# Sequence variants of a minibinder against Arabidopsis WHY3

The site on WHY3, a chloroplast single-stranded DNA-binding protein from Arabidopsis thaliana, posed a mixed chemical problem. Its strands and loops presented aromatic and aliphatic side chains among charged ones, so a binder had to cover nonpolar surface while accommodating polar neighbours. All structures and binding effects described here were computed rather than measured.

Target sequence: QNAEVSSPRFYVGHSIYKGKAALTIEPRAPEFVALESGAFKLTKEGFLLLQFAPAAGVRQYDWSRKQVFSLSVTEIGNLVSLGPRESCEFFHDPFKGKGSDEGKVRKVLKVEPLPDGSGRFFNLSVQNKLLNVDESVYIPITKAEFAVLISAFNFVLPHLIGWSAFANSIKPEDSNRLNNASPKYGGDYEWSR

Starting 77-residue binder: MSDDAGKTKEELLEDYIDVLRKHPMSNAEHFDFASAFLYVYPKVTKADILAAYAEAQPELADHMRYVLFDDEDFLLN

Predicted structure:
Amino acid sequence: QNAEVSSPRFYVGHSIYKGKAALTIEPRAPEFVALESGAFKLTKEGFLLLQFAPAAGVRQYDWSRKQVFSLSVTEIGNLVSLGPRESCEFFHDPFKGKGSDEGKVRKVLKVEPLPDGSGRFFNLSVQNKLLNVDESVYIPITKAEFAVLISAFNFVLPHLIGWSAFANSIKPEDSNRLNNASPKYGGDYEWSR
Amino acid sequence: MSDDAGKTKEELLEDYIDVLRKHPMSNAEHFDFASAFLYVYPKVTKADILAAYAEAQPELADHMRYVLFDDEDFLLN
Repeated sequence: QNAEVSSPRFYVGHSIYKGKAALTIEPRAPEFVALESGAFKLTKEGFLLLQFAPAAGVRQYDWSRKQVFSLSVTEIGNLVSLGPRESCEFFHDPFKGKGSDEGKVRKVLKVEPLPDGSGRFFNLSVQNKLLNVDESVYIPITKAEFAVLISAFNFVLPHLIGWSAFANSIKPEDSNRLNNASPKYGGDYEWSR
Repeated sequence: MSDDAGKTKEELLEDYIDVLRKHPMSNAEHFDFASAFLYVYPKVTKADILAAYAEAQPELADHMRYVLFDDEDFLLN
């Protein structure tokens, strides 16, 4: 099996650097499984990975102390739908429901307007009760920087739920092949009763 | 569970594998769980986590390798 290069991997992201912290945001692709019919089924949605690094000096950031937060599709929807003066807050307990470590790591991401109207801030607070560590990374984002993020999030959402793969499959030269994949069935039967 | 601080690395990885087998997770939840586990148990490495996926959910091992090791090639620096 010569699958050493089954698909290219792309490392993409967007970074914002400020005096107190840096923020990088990277999309993570959804996953599919091949069915016996030859179709593909989405098995897991993609997400956005946010990484926050505190400053370590002038234009230097300590990525060894980064804190991370993964935004689901629904959480991205909350973010992109914010009005100009609205805030949002997301809470994650990665161990919730998964044994004795539940509650030992708690993460809160806040995205709130700055009081002076110049933009928003992102703040990620992480509490680690096993090591007795509480860390918080704050980064102010200008209006323009936030607009770039919102544009990127709106673009990536269809990809994270697999719709870009569907859209790519309906090219004009392939439309006749797709028509044969949807014969009619159950729904019509129940309706005609 | 005894002690939170008293477990060996092998006992911690057995706990990780047990979670993988018992609790279905989304992609985001897998990342959150892995990153939190590495954060609270400093003796556990990213390679140990990949070995847990190779044993318990090999279909996800490539995905987890991508998300855990991408710092080396990432745009962060």

Each variant was compared with the parent sequence, meaning the best design at that point.

(1) The Y39L variant gave no predicted gain or loss and was not kept. Binder Tyr39, in helix 2, had rested against target Val126 and Asn128, whereas leucine only grazed them. The ring's packing therefore seemed dispensable.

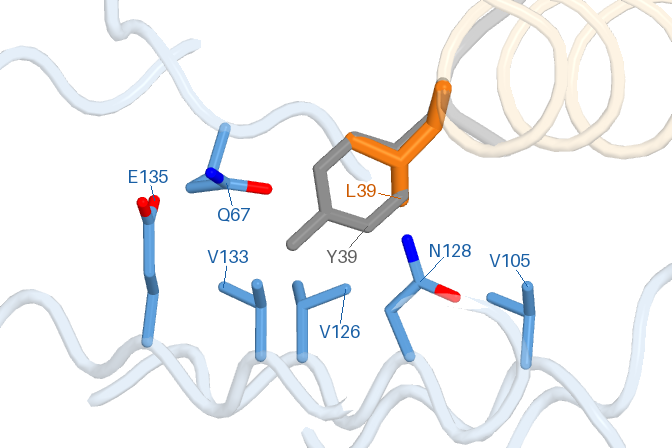
Y39L near target Val105, Val126 and Asn128, with the old side chain in gray, the new one in orange and target residues in blue. Throughout, dashed lines are the polar contacts of just the one model drawn; the discussion ignores those that don't recur across predictions.

(2) D32H with L75M appeared in the models to impair binding severely. Binder Asp32, in helix 2, had hydrogen-bonded to target Ser70 and His92, while binder Leu75 had no stable contact. The variant could not be placed reliably on the target, and the earlier contacts made Asp32 the likelier loss.

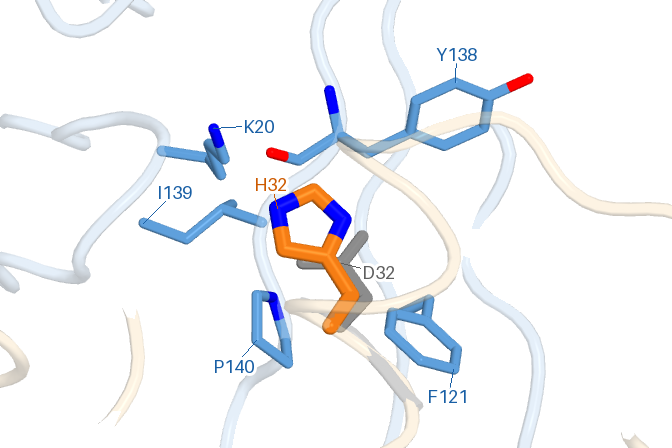
D32H, with the parent overlaid on the new pose, near target Lys20, Phe121 and Tyr138.

(3) F37M, Y41R and V67E together gave a predicted worse binder. Binder Arg41 formed a salt bridge with target Asp101, and binder Glu67 paired with target Arg9 and Arg28. However, binder Met37 kept little of the packing against target Phe95, and binder Asp32 lost its hydrogen bonds. These losses may have outweighed the new charge pairs.

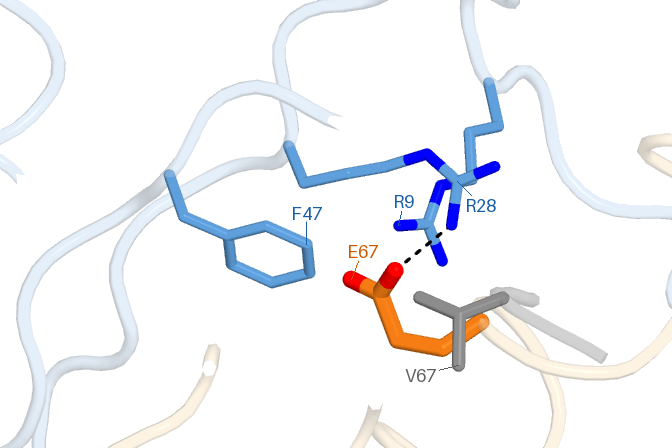
V67E with target Arg9, Arg28 and Phe47.

(4) F33I yielded a binder expected to grip about as firmly as the parent sequence, which was retained. Binder Phe33, in helix 2, had lain against target Phe95 and Lys98. Isoleucine met Pro94 and Phe95 of the same target loop, apparently an even exchange of nonpolar contact.

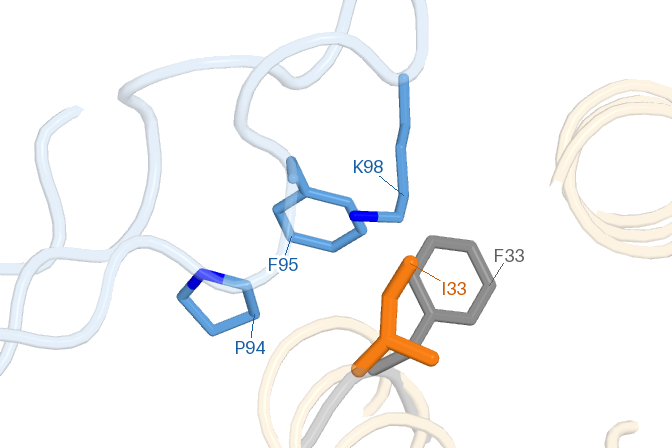
F33I with target Pro94, Phe95 and Lys98.

(5) The computed effect of D32N was strongly unfavorable, and no reliable binding mode emerged. Asparagine is close to aspartate in size and can still hydrogen-bond, but it carries no charge. This single mutation suggested that the carboxylate itself mattered beside target Ser70 and His92.

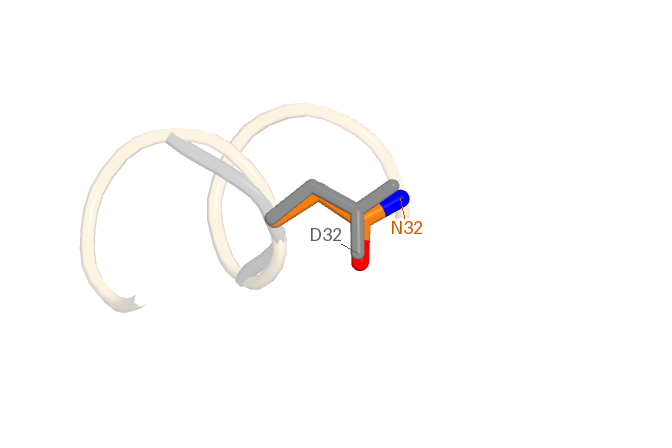
D32N, with the parent overlaid on the new pose.

(6) The variant carrying N27W, D71Q and N77Y was predicted to engage the target about as strongly as the parent sequence and was set aside. Binder Trp27 added contact with target Pro30 and Glu31, and binder Tyr77 with target Tyr17 and Tyr61. Binder position 71 lost its salt bridge to target Lys66, so gains and losses may have cancelled.

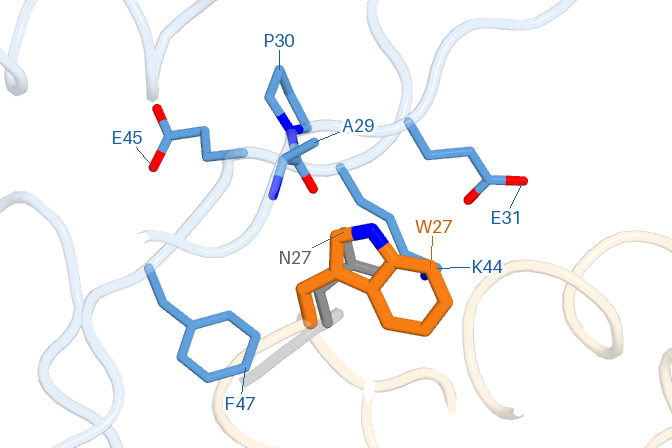
N27W with target Pro30, Glu31, Lys44 and Phe47.

(7) The Y39E variant was predicted to bind better and became the parent sequence. Glutamate gave up the tyrosine's packing and only brushed target Gln67, Asn128 and Leu131, so direct contacts did not explain the gain. Since leucine had been neutral here, charge or polarity was a likelier cause than removal of the ring.

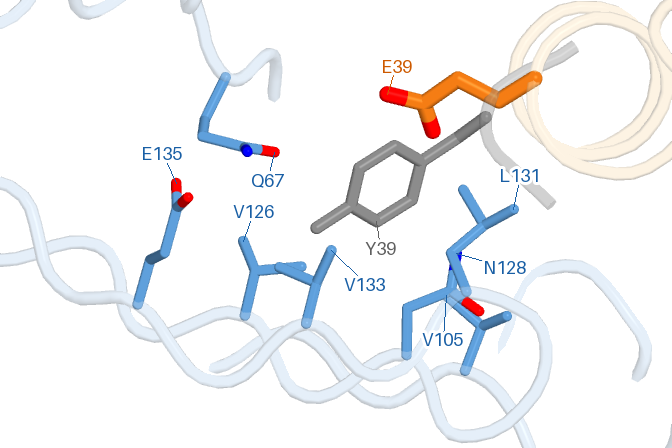
Y39E with target Gln67, Val126, Asn128 and Leu131.

(8) Y41H with H63F appeared to impair modelled binding. Binder Tyr41, in a loop, had hydrogen-bonded to target Asp101, and binder His63, in helix 4, to target Glu31. Both bonds disappeared, although the new phenylalanine reached target Phe47. Either acidic group may have needed its polar partner.

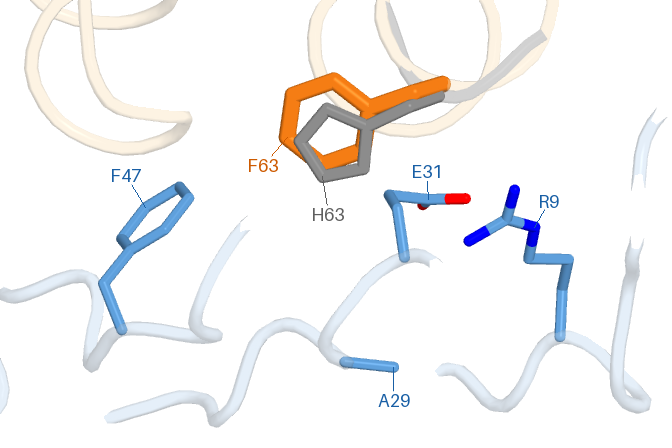
H63F with target Glu31 and Phe47.

(9) H30W, E39Q and V40W produced a far worse binder in the predictions, with no dependable placement. Binder His30 had contacted target Lys44, and binder Val40 had fitted against target Phe95 and Leu130. The tryptophans may have been too bulky for helix 2 to settle, but the acid at binder position 39 was removed too.

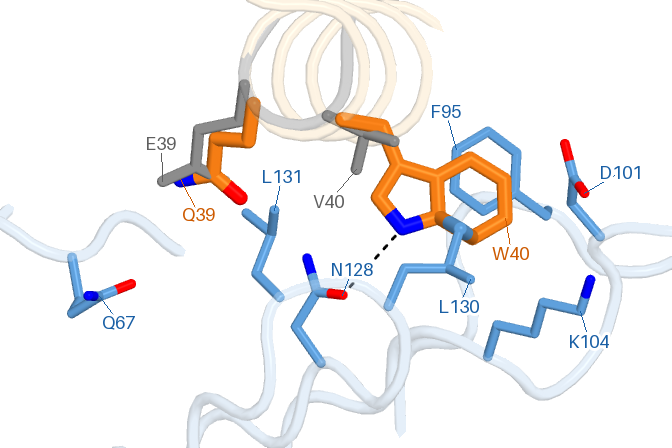
V40W and E39Q with target Phe95, Asn128, Leu130 and Leu131.

(10) N27R yielded a binder expected to grip much less firmly. Binder Asn27, in helix 2, had lain against target Lys44 and Phe47 and bonded to the target backbone at Glu45. Arginine found other backbone partners, but binder Phe31 lost contact with target Phe47. A positive charge beside the target's Lys44 may have unsettled this region.

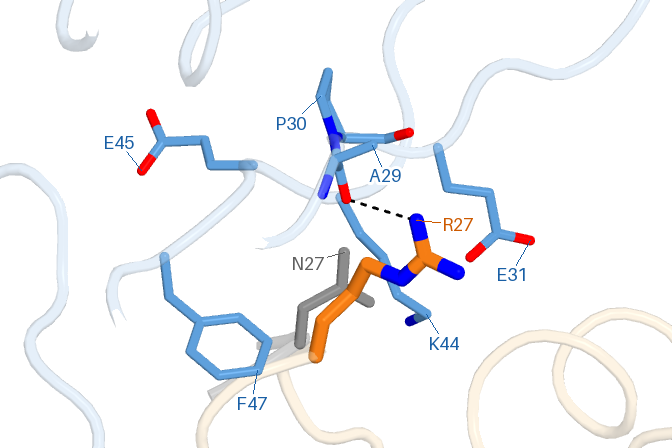
N27R with target Ala29, Pro30, Lys44 and Phe47.

(11) The combined computed effect of A28S, F33Y and D62E was favorable, and all three were carried forward. Binder Ser28 still met target Phe47, binder Tyr33 still met target Phe95 and Lys98, and binder Glu62 had no lasting contact. Elsewhere, binder Glu72 gained a salt bridge to target Lys66. The mutated sites showed no clear cause, and no single mutation could be credited.

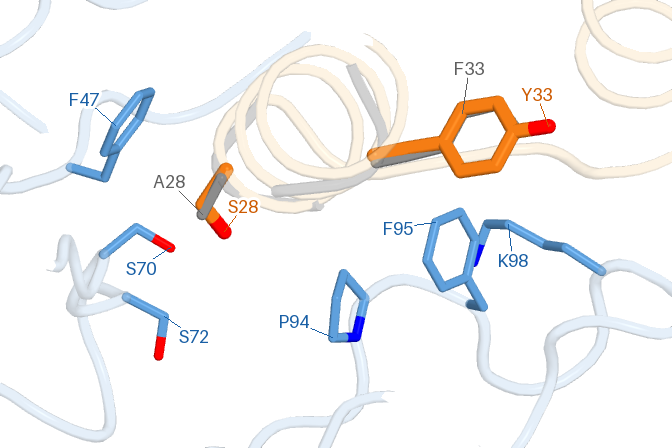
F33Y and A28S with target Phe47, Ser70, Phe95 and Lys98.

(12) The variant carrying N27L, E39Q and H63F was predicted to engage the target less strongly than the parent sequence. Binder Leu27 traded hydrogen bonds to the target backbone for wider packing, binder Gln39 lacked the negative charge, and binder Phe63 could not hydrogen-bond to target Glu31. The last two mutations had each appeared in a poorer variant already, which made them suspects, though neither was tested alone.

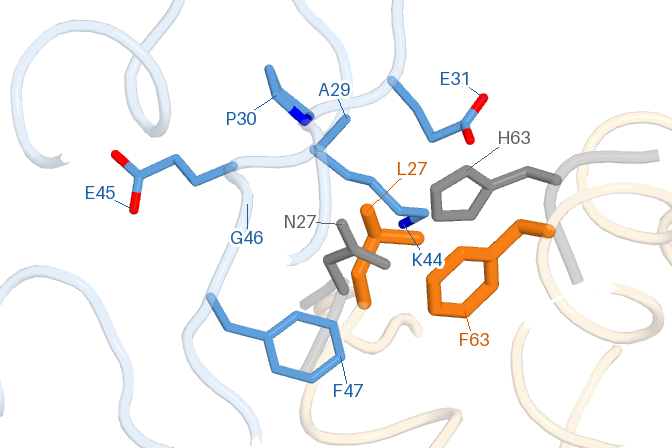
N27L and H63F with target Pro30, Glu31, Lys44 and Phe47.

(13) The A36H and Y66D variant was predicted to bind worse and was dropped. Binder His36 added a hydrogen bond to target Lys107, and binder Asp66 added a salt bridge to target Arg9, but binder Asp32 lost contact with target Pro94. The small alanine may have let helix 2 sit more snugly against target Pro94 and Phe95.

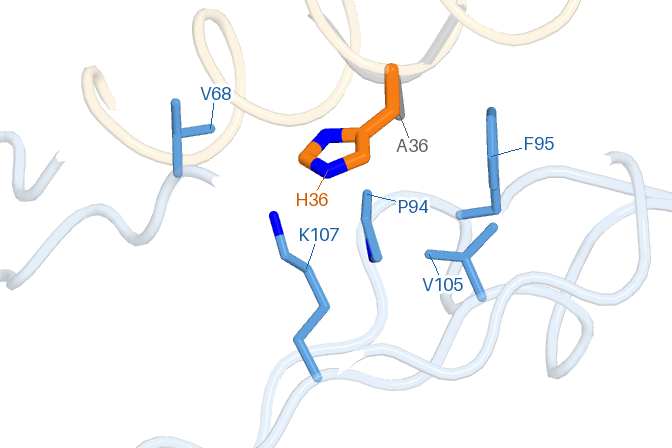
A36H with target Pro94, Phe95 and Lys107.

(14) V19Q, D32L and E59N appeared to impair computed binding greatly. Contacts at binder positions 19 and 59 were unchanged. Binder Leu32 lay against target His92 and Pro94 but could not hydrogen-bond to target Ser70, again pointing to the missing carboxylate.

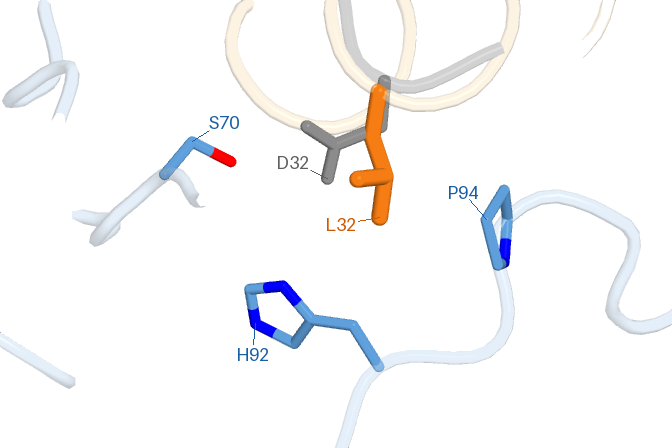
D32L with target Ser70, His92 and Pro94.

(15) N27L with S28A gave a predicted better binder, and both were kept. Binder Leu27 gave up asparagine's hydrogen bonds and nestled against target Pro30, Lys44 and Phe47. The backbone of binder Ala28 bonded to target Ser70, and binder Asp32 regained its bond to target His92. Nonpolar side chains plausibly seated the helix better on target Phe47, although the two contributions were not separated. In variant 12, the accompanying mutations may have masked any benefit from leucine.

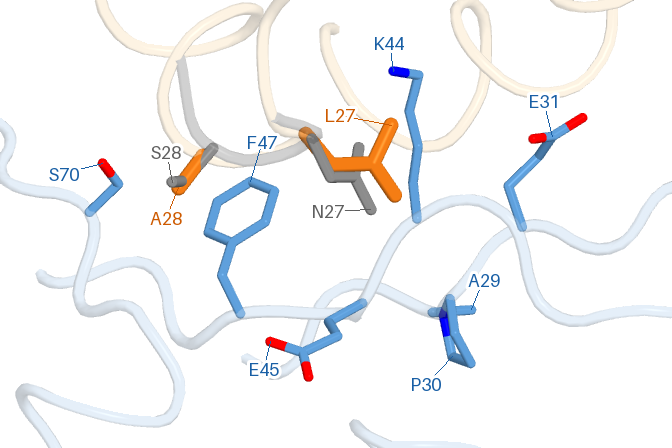
N27L and S28A with target Pro30, Lys44, Phe47 and Ser70.

Variant 15 was the best overall, with a confidently modelled interface and predicted binding far better than that of the starting design. Its net mutations were N27L, F33Y, Y39E and D62E.

Final sequence: MSDDAGKTKEELLEDYIDVLRKHPMSLAEHFDYASAFLEVYPKVTKADILAAYAEAQPELAEHMRYVLFDDEDFLLN

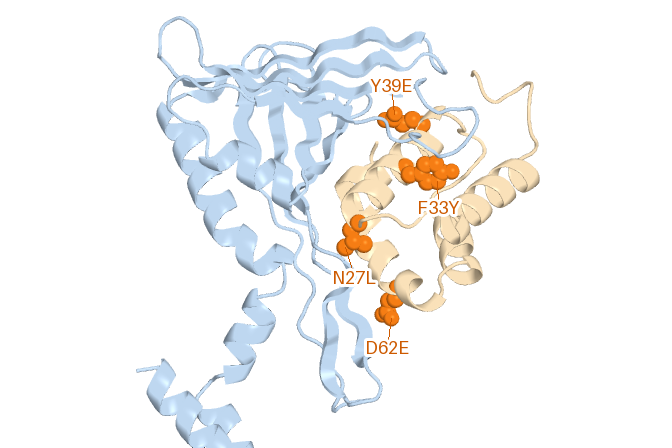
The final complex, with the target in pale blue, the binder in pale orange and side chains that differ from the start as orange spheres.

The predictions favored an interface carried by binder helix 2. Their clearest preference was for binder Asp32 facing target Ser70 and His92, since every variant that replaced it fared far worse. Around it, the best design placed its nonpolar Leu27, Ala28 and Phe31 on target Phe47, and its aromatic Tyr33 and compact Ala36 and Val40 on target Phe95. At binder position 39, glutamate was preferred to tyrosine or leucine despite little contact.

The predictions argued against arginine at binder position 27. Less certainly, because the mutations came in groups, they favored keeping hydrogen-bond donors like binder Tyr41 and His63 and avoiding bulk at binder positions 36 and 40. Added salt bridges did not rescue variants in which the central contacts of helix 2 were disturbed.